Scientist: The target is an SCP2 domain-containing protein from the Bacteroidota/Chlorobiota group: MPRYASIDDVIASYPERFQPEKAQGVNDTVYMNLTGDSARDVVLHVNDGTLDIKQGETPEDATLTLTADADDWLKIENGELNPMMAMMSGKAKMRGSMPFAMKFMGMFGFSG

The starting minibinder is: MKVRVRFLFRDGPYKFEVEVEIDLDKPVAEARREIRSSIGFVFRFIDSNPTLARARKREYKREVSRALGEVYEELLRLS

Computed backbone of the complex, before any changes:
Amino acid sequence: MPRYASIDDVIASYPERFQPEKAQGVNDTVYMNLTGDSARDVVLHVNDGTLDIKQGETPEDATLTLTADADDWLKIENGELNPMMAMMSGKAKMRGSMPFAMKFMGMFGFSG
Amino acid sequence: MKVRVRFLFRDGPYKFEVEVEIDLDKPVAEARREIRSSIGFVFRFIDSNPTLARARKREYKREVSRALGEVYEELLRLS
């Protein structure tokens, strides 16, 4: 069985997966533009080891913007699609600060 | 001043797209570190591709170095 049944289950998992010790001194925003039939606009505010998640906002000045079809993102989170392969096949793209993108991946235990 | 550099690499069925954003209004040393880190980040994605030939990886890396090197030259001209 896949770990997450829906994109909403994935979004709900972020507070418990968040590693505050890896977010000390970080004051940045991630906009997850999840598209397609299960589209969601998810904004993660990371401030000095705390995480606040909002939906329905489309910030223009996020530190990092990640864009992917929500069903593909669900596959990534379930280990059914390799995140690097998703980037290389055009199923995911990113814009913003690459140093922060590296930190962000570590805050949530993304291992691929 | 924020500079955006878009990398779009296509090789058959593969398409890599990332847009790197560099803030040139910060101190020169800090902006330089951001440029260098951005190069490394994009190189990591290129190197992680299991199907690209080594020569193709080098070709893409040269383009990344050229493009972000141009941003570094702009940083020096502004400082």

Colleague: Every structure and outcome here is a model's prediction, not a laboratory measurement.

Scientist: The binder's K15, on strand 2, makes backbone hydrogen bonds with target M88 and G90 and rests against G90. What does K15R do?

Colleague: Predicted affinity holds about level, so the start remains the incumbent. Arginine loses the G90 packing but keeps the hydrogen bonds, which probably depend little on the side chain.

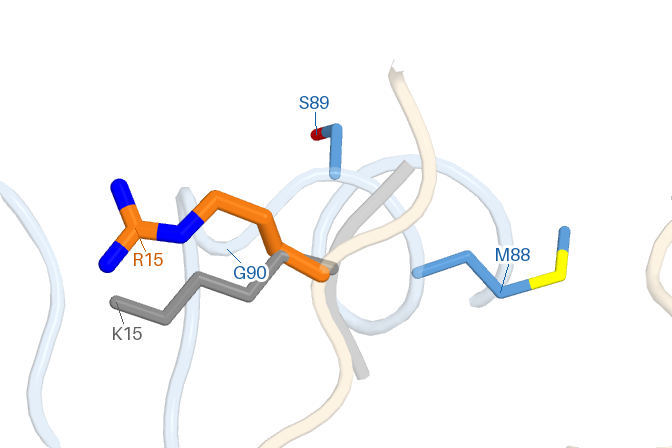
K15R near target M88, S89 and G90, with the old side chain gray, the new one orange and target residues blue. Dashes in these pictures mark polar contacts in a single prediction; the discussion ignores those that don't recur across predictions.

Scientist: Along that strand, V20 touches target M98. What about V20W?

Colleague: Predicted affinity falls sharply, and no reliable binding arrangement emerges. Tryptophan is probably too bulky for valine's space.

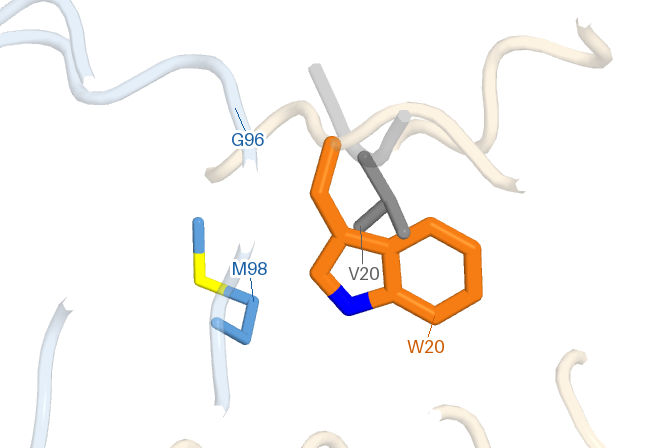
V20W beside target G96 and M98.

Scientist: In a binder loop, N49 contacts target M88 and P50 grazes target M85. How does N49I with P50L fare?

Colleague: There is a large fall in predicted affinity, and the binder's placement becomes uncertain. The loop may change shape, though either mutation could be responsible.

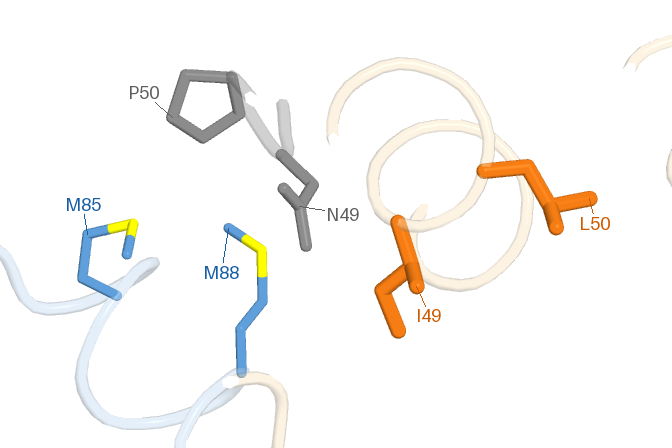
N49I and P50L laid onto the incumbent's pose, near target M85 and M88.

Scientist: On binder helix 1, S38 lies against target M98, while S48 brushes target M84 and M88. What of S38I with S48D?

Colleague: Predicted affinity falls steeply, leaving no dependable complex to inspect. Either the added bulk or the new charge near methionines might be at fault.

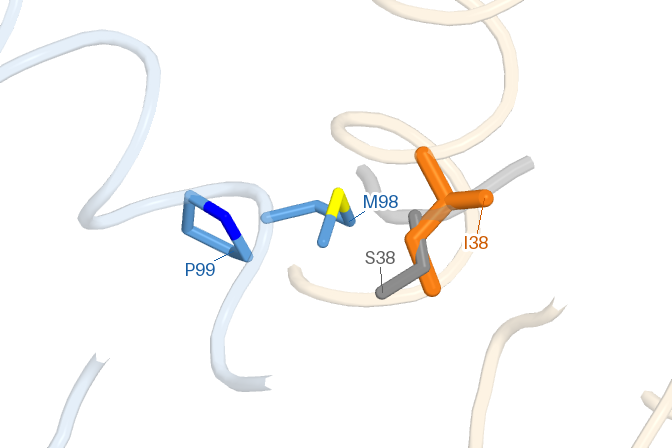
S38I, from the paired variant, near target M98 and P99.

Scientist: And S38I alone, replacing just the serine against target M98?

Colleague: Again predicted affinity falls a long way, with no clear docking. S38I is therefore enough to do the damage, perhaps because this spot suits a small polar residue. The effect of S48D stays unknown.

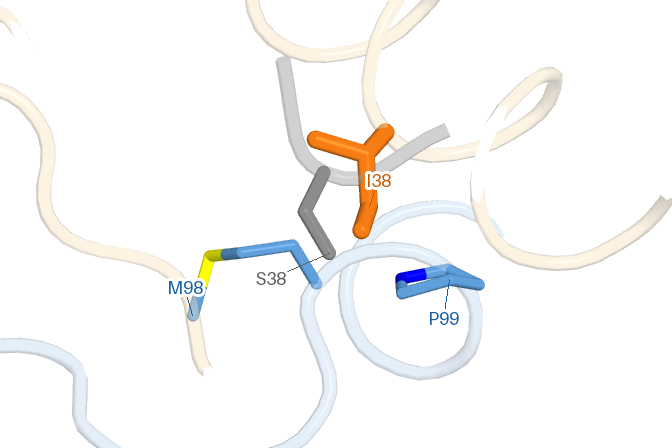
S38I near target M98 and P99.

Scientist: On strand 2, binder F16 touches target M87, and E21 touches target G96 and pairs with its backbone. What happens with F16V and E21L?

Colleague: Predicted affinity falls heavily, and the variant cannot be placed reliably. Valine may be too short, or leucine may disturb the strand pairing, but the two effects can't be separated.

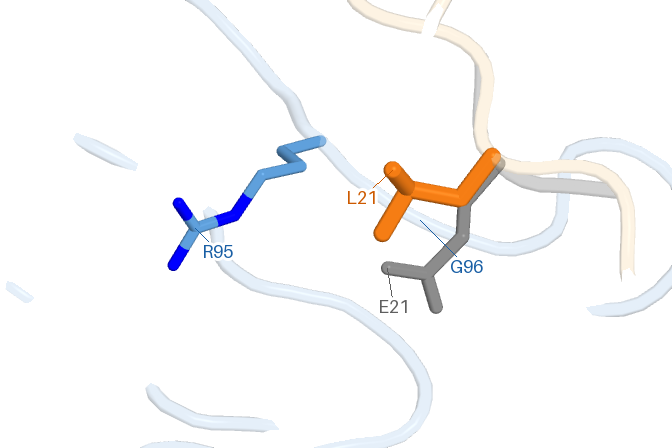
E21L laid onto the incumbent's pose, near target R95 and G96.

Scientist: The binder's strand residue E17 meets target K93, and its helix residue F45 meets target M84 and M87. What about E17D with F45I?

Colleague: Predicted affinity rises greatly, and this variant becomes the incumbent. D17 still meets K93, while I45 keeps both methionines and adds target M88. Binder F41 gains target M84 and binder N49 gains target M85, although binder V18 loses target M94. The smaller isoleucine may let the helix settle among the methionines, but neither mutation can be credited alone.

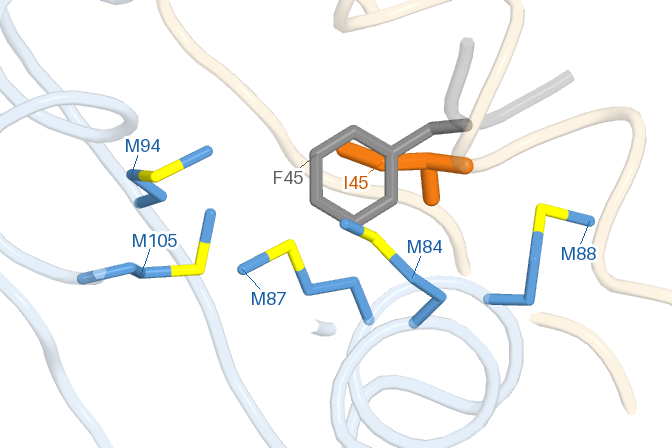
F45I among target M84, M87, M88, M94 and M105.

Scientist: Binder Y14, on strand 2, lies near target M88, and S38 sits by target M98. How does Y14L with S38Y compare?

Colleague: Predicted affinity falls far below the incumbent's, without a trustworthy pose. Crowding by tyrosine at 38 would fit the isoleucine result, though Y14L may contribute.

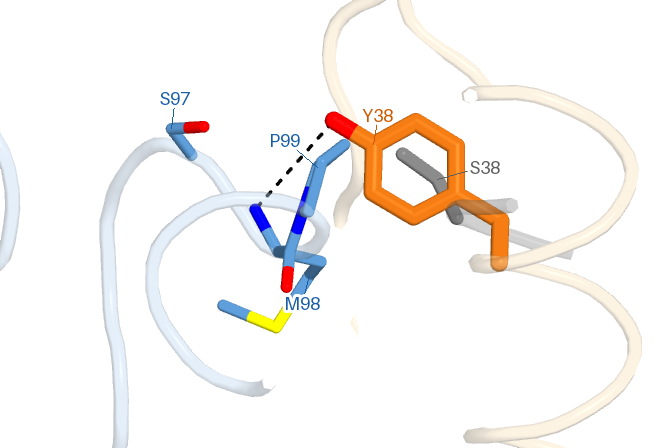
S38Y near target S97, M98 and P99.

Scientist: What does D17Y do, where the binder's aspartate rests against target K93?

Colleague: Predicted affinity falls. Tyrosine still touches K93, so the contacts alone don't explain it. An acidic residue may simply suit the neighborhood of that positive lysine.

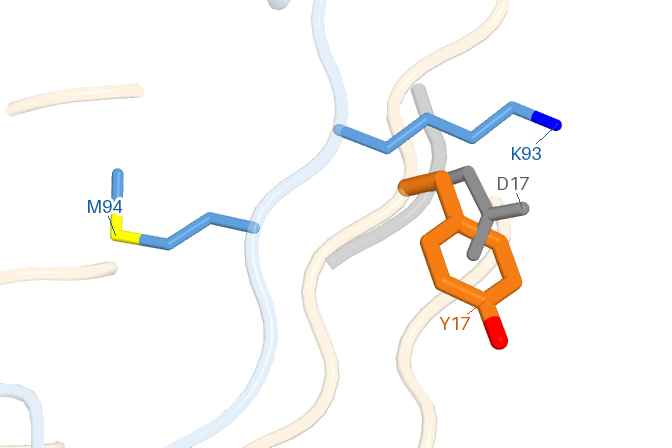
D17Y beside target K93 and M94.

Scientist: Binder F16 now touches target M88, while E19 pairs with the backbone of target M94 and G96 and lies against R95. What about F16Y with E19W?

Colleague: The fall in predicted affinity is large, and the binding geometry is unresolved. A hydroxyl beside methionine could be unfavorable, as could a bulky ring replacing the acid beside arginine.

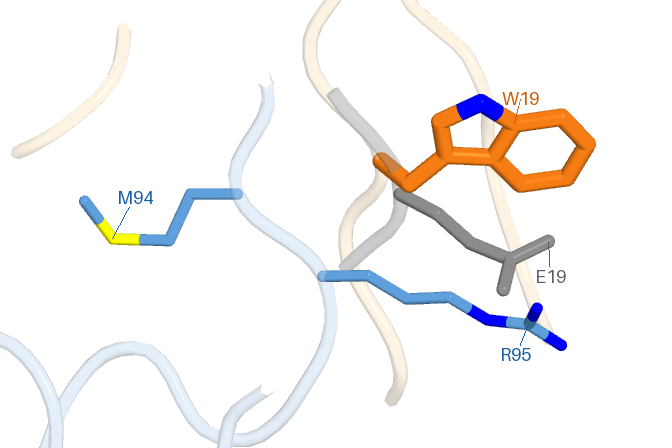
E19W beside target M94 and R95.

Scientist: And F16L, changing that same phenylalanine against target M88?

Colleague: Predicted affinity rises, so L16 joins the incumbent. Leucine keeps the M88 contact, and binder D17 gains a backbone hydrogen bond with target M94. A less bulky hydrophobic side chain may help the strands align.

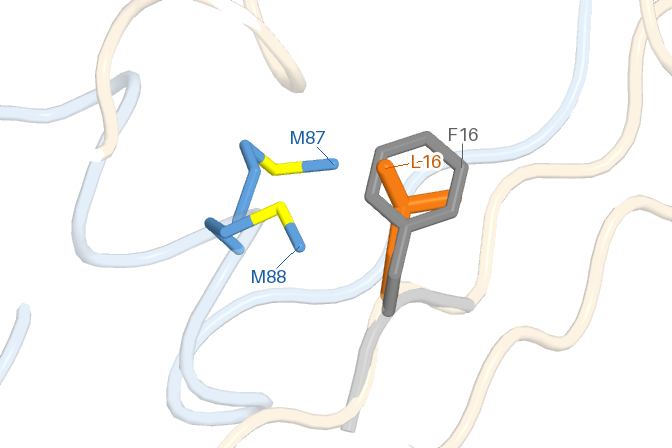
F16L beside target M87 and M88.

Scientist: Binder Y14 skims target M85, M88 and S89, while F41, on the helix, nestles among target M84, M94, M98, A101 and M102. What comes of Y14R with F41L?

Colleague: Predicted affinity falls. L41 retains only M84 and M98, and R14 just brushes M88, although binder P50 gains target M85. Leucine probably underfills the hydrophobic patch, but the arginine may also matter.

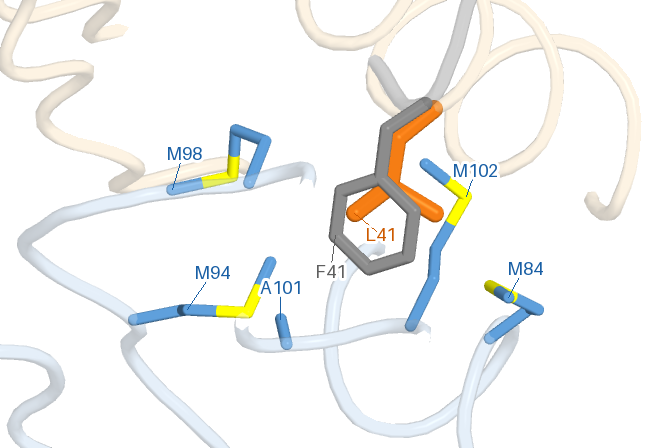
F41L among target M84, M94, M98, A101 and M102.

Scientist: The binder's helix residue E34 touches target P99, and its loop residue N49 touches target M85 and M88. How about E34D with N49G?

Colleague: Predicted affinity rises, and both mutations are carried forward. D34 keeps P99, while G49 only grazes M88. Binder R44 gains target M84, and binder S48 and P50 gain target M85, though D17 loses its hydrogen bond to target M94. Glycine may let its neighbors move closer, but its effect isn't isolated.

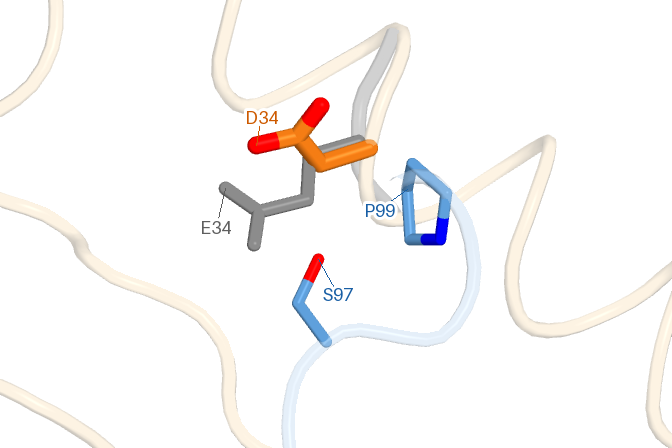
E34D near target S97 and P99.

Scientist: With binder D17 against target K93 and S38 against target M98, what do D17Q and S38V do?

Colleague: Predicted affinity falls sharply. Both contacts persist, but binder V18 loses its packing with target M98, and E21 its packing with target G96. Losing the charge at 17 or the hydroxyl at 38 might shift the strand.

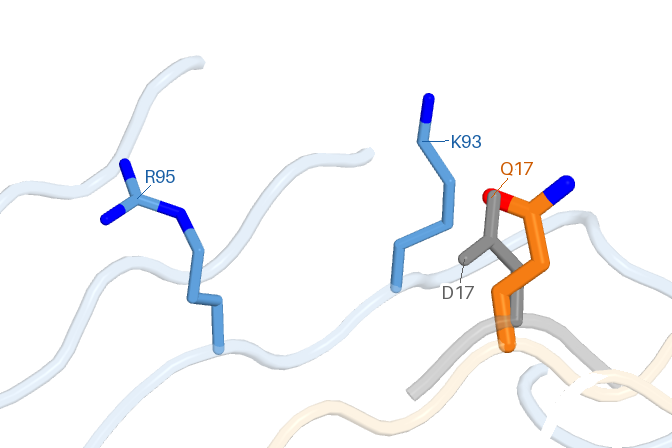
D17Q near target K93 and R95.

Scientist: Binder V18, on strand 2, touches target M98. What about V18L?

Colleague: Predicted affinity is essentially unchanged, and the incumbent stays. Leucine also reaches target M94, but binder R44 loses target M84, so the changes may cancel.

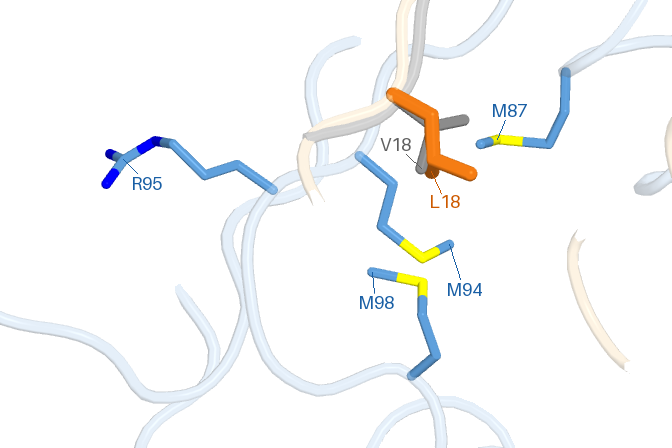
V18L among target M87, M94, R95 and M98.

Scientist: Binder L16 now both touches target M88 and makes a backbone hydrogen bond with it. What does the reversal, L16F, do?

Colleague: Predicted affinity falls. Phenylalanine keeps the packing but loses the hydrogen bond, again suggesting that leucine lets the backbones fit together better.

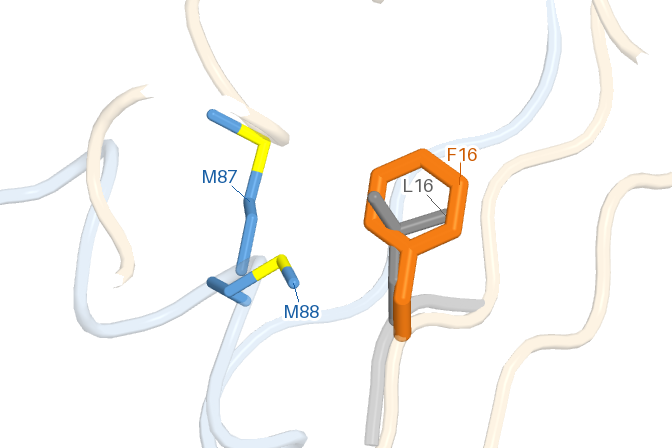
L16F beside target M87 and M88.

Scientist: Binder E21 still pairs with target G96, and S38 touches target M98. What about E21Q with S38T?

Colleague: Predicted affinity hardly moves, so neither is kept. Both positions retain their contacts. Threonine resembles valine in shape but carries a hydroxyl, which hints that polarity matters at 38, though the accompanying mutations differ.

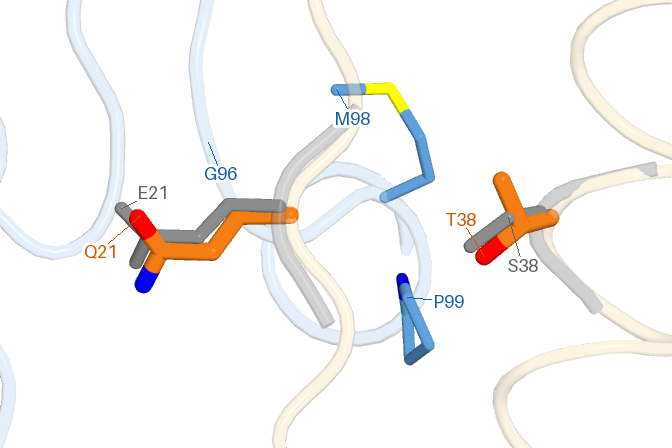
E21Q and S38T near target G96, M98 and P99.

Scientist: Binder K15 bonds through its backbone to target M88 and G90, as E21 does to target G96. What happens with K15M and E21R?

Colleague: Predicted affinity stays about the same, and the incumbent stands. The backbone bonds survive, and R21 adds a hydrogen bond to target A62's backbone and a contact with T63, without evident benefit. Both positions appear to work mainly through their backbones.

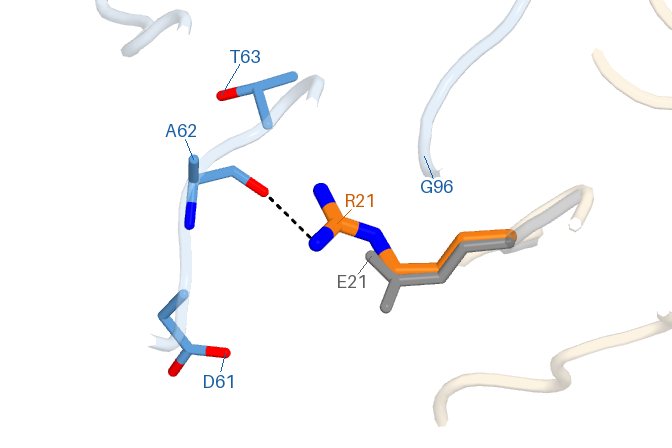
E21R near target D61, A62, T63 and G96.

Scientist: Which design comes out best overall?

Colleague: The one carrying F16L, E17D, E34D, F45I and N49G. Its predicted affinity is far above the start's, and its interface is modelled with confidence: MKVRVRFLFRDGPYKLDVEVEIDLDKPVAEARRDIRSSIGFVFRIIDSGPTLARARKREYKREVSRALGEVYEELLRLS

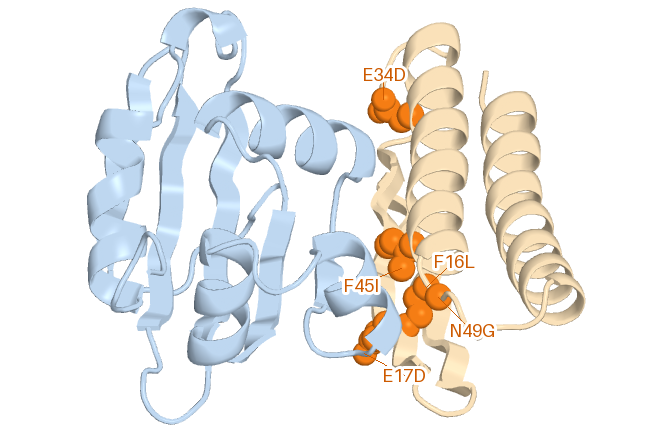
The final complex, with the target pale blue, the binder pale orange and side chains that differ from the start as orange spheres.

Scientist: So what does this target want from a binder?

Colleague: The predictions favor backbone pairing combined with well-fitted packing against its methionines. Binder positions 15, 16, 19 and 21 hydrogen-bond to the target backbone across M88, G90, M94 and G96, with some freedom of side chain at 15 and 21. That strand does best with leucine at 16, valine or leucine at 18 and valine at 20, and it keeps acids at 17 and 19, beside target K93 and R95.

On the binder's helix, they favor phenylalanine at 41 and a small hydroxyl-bearing residue at 38. I45 is supported together with D17, and D34 together with glycine at 49 in the loop.

They argue against phenylalanine at 16, tyrosine at 17, tryptophan at 20 and isoleucine at 38. Paired variants also caution against valine or tyrosine at 38, shrinking F41, and placing large hydrophobic residues at both 49 and 50.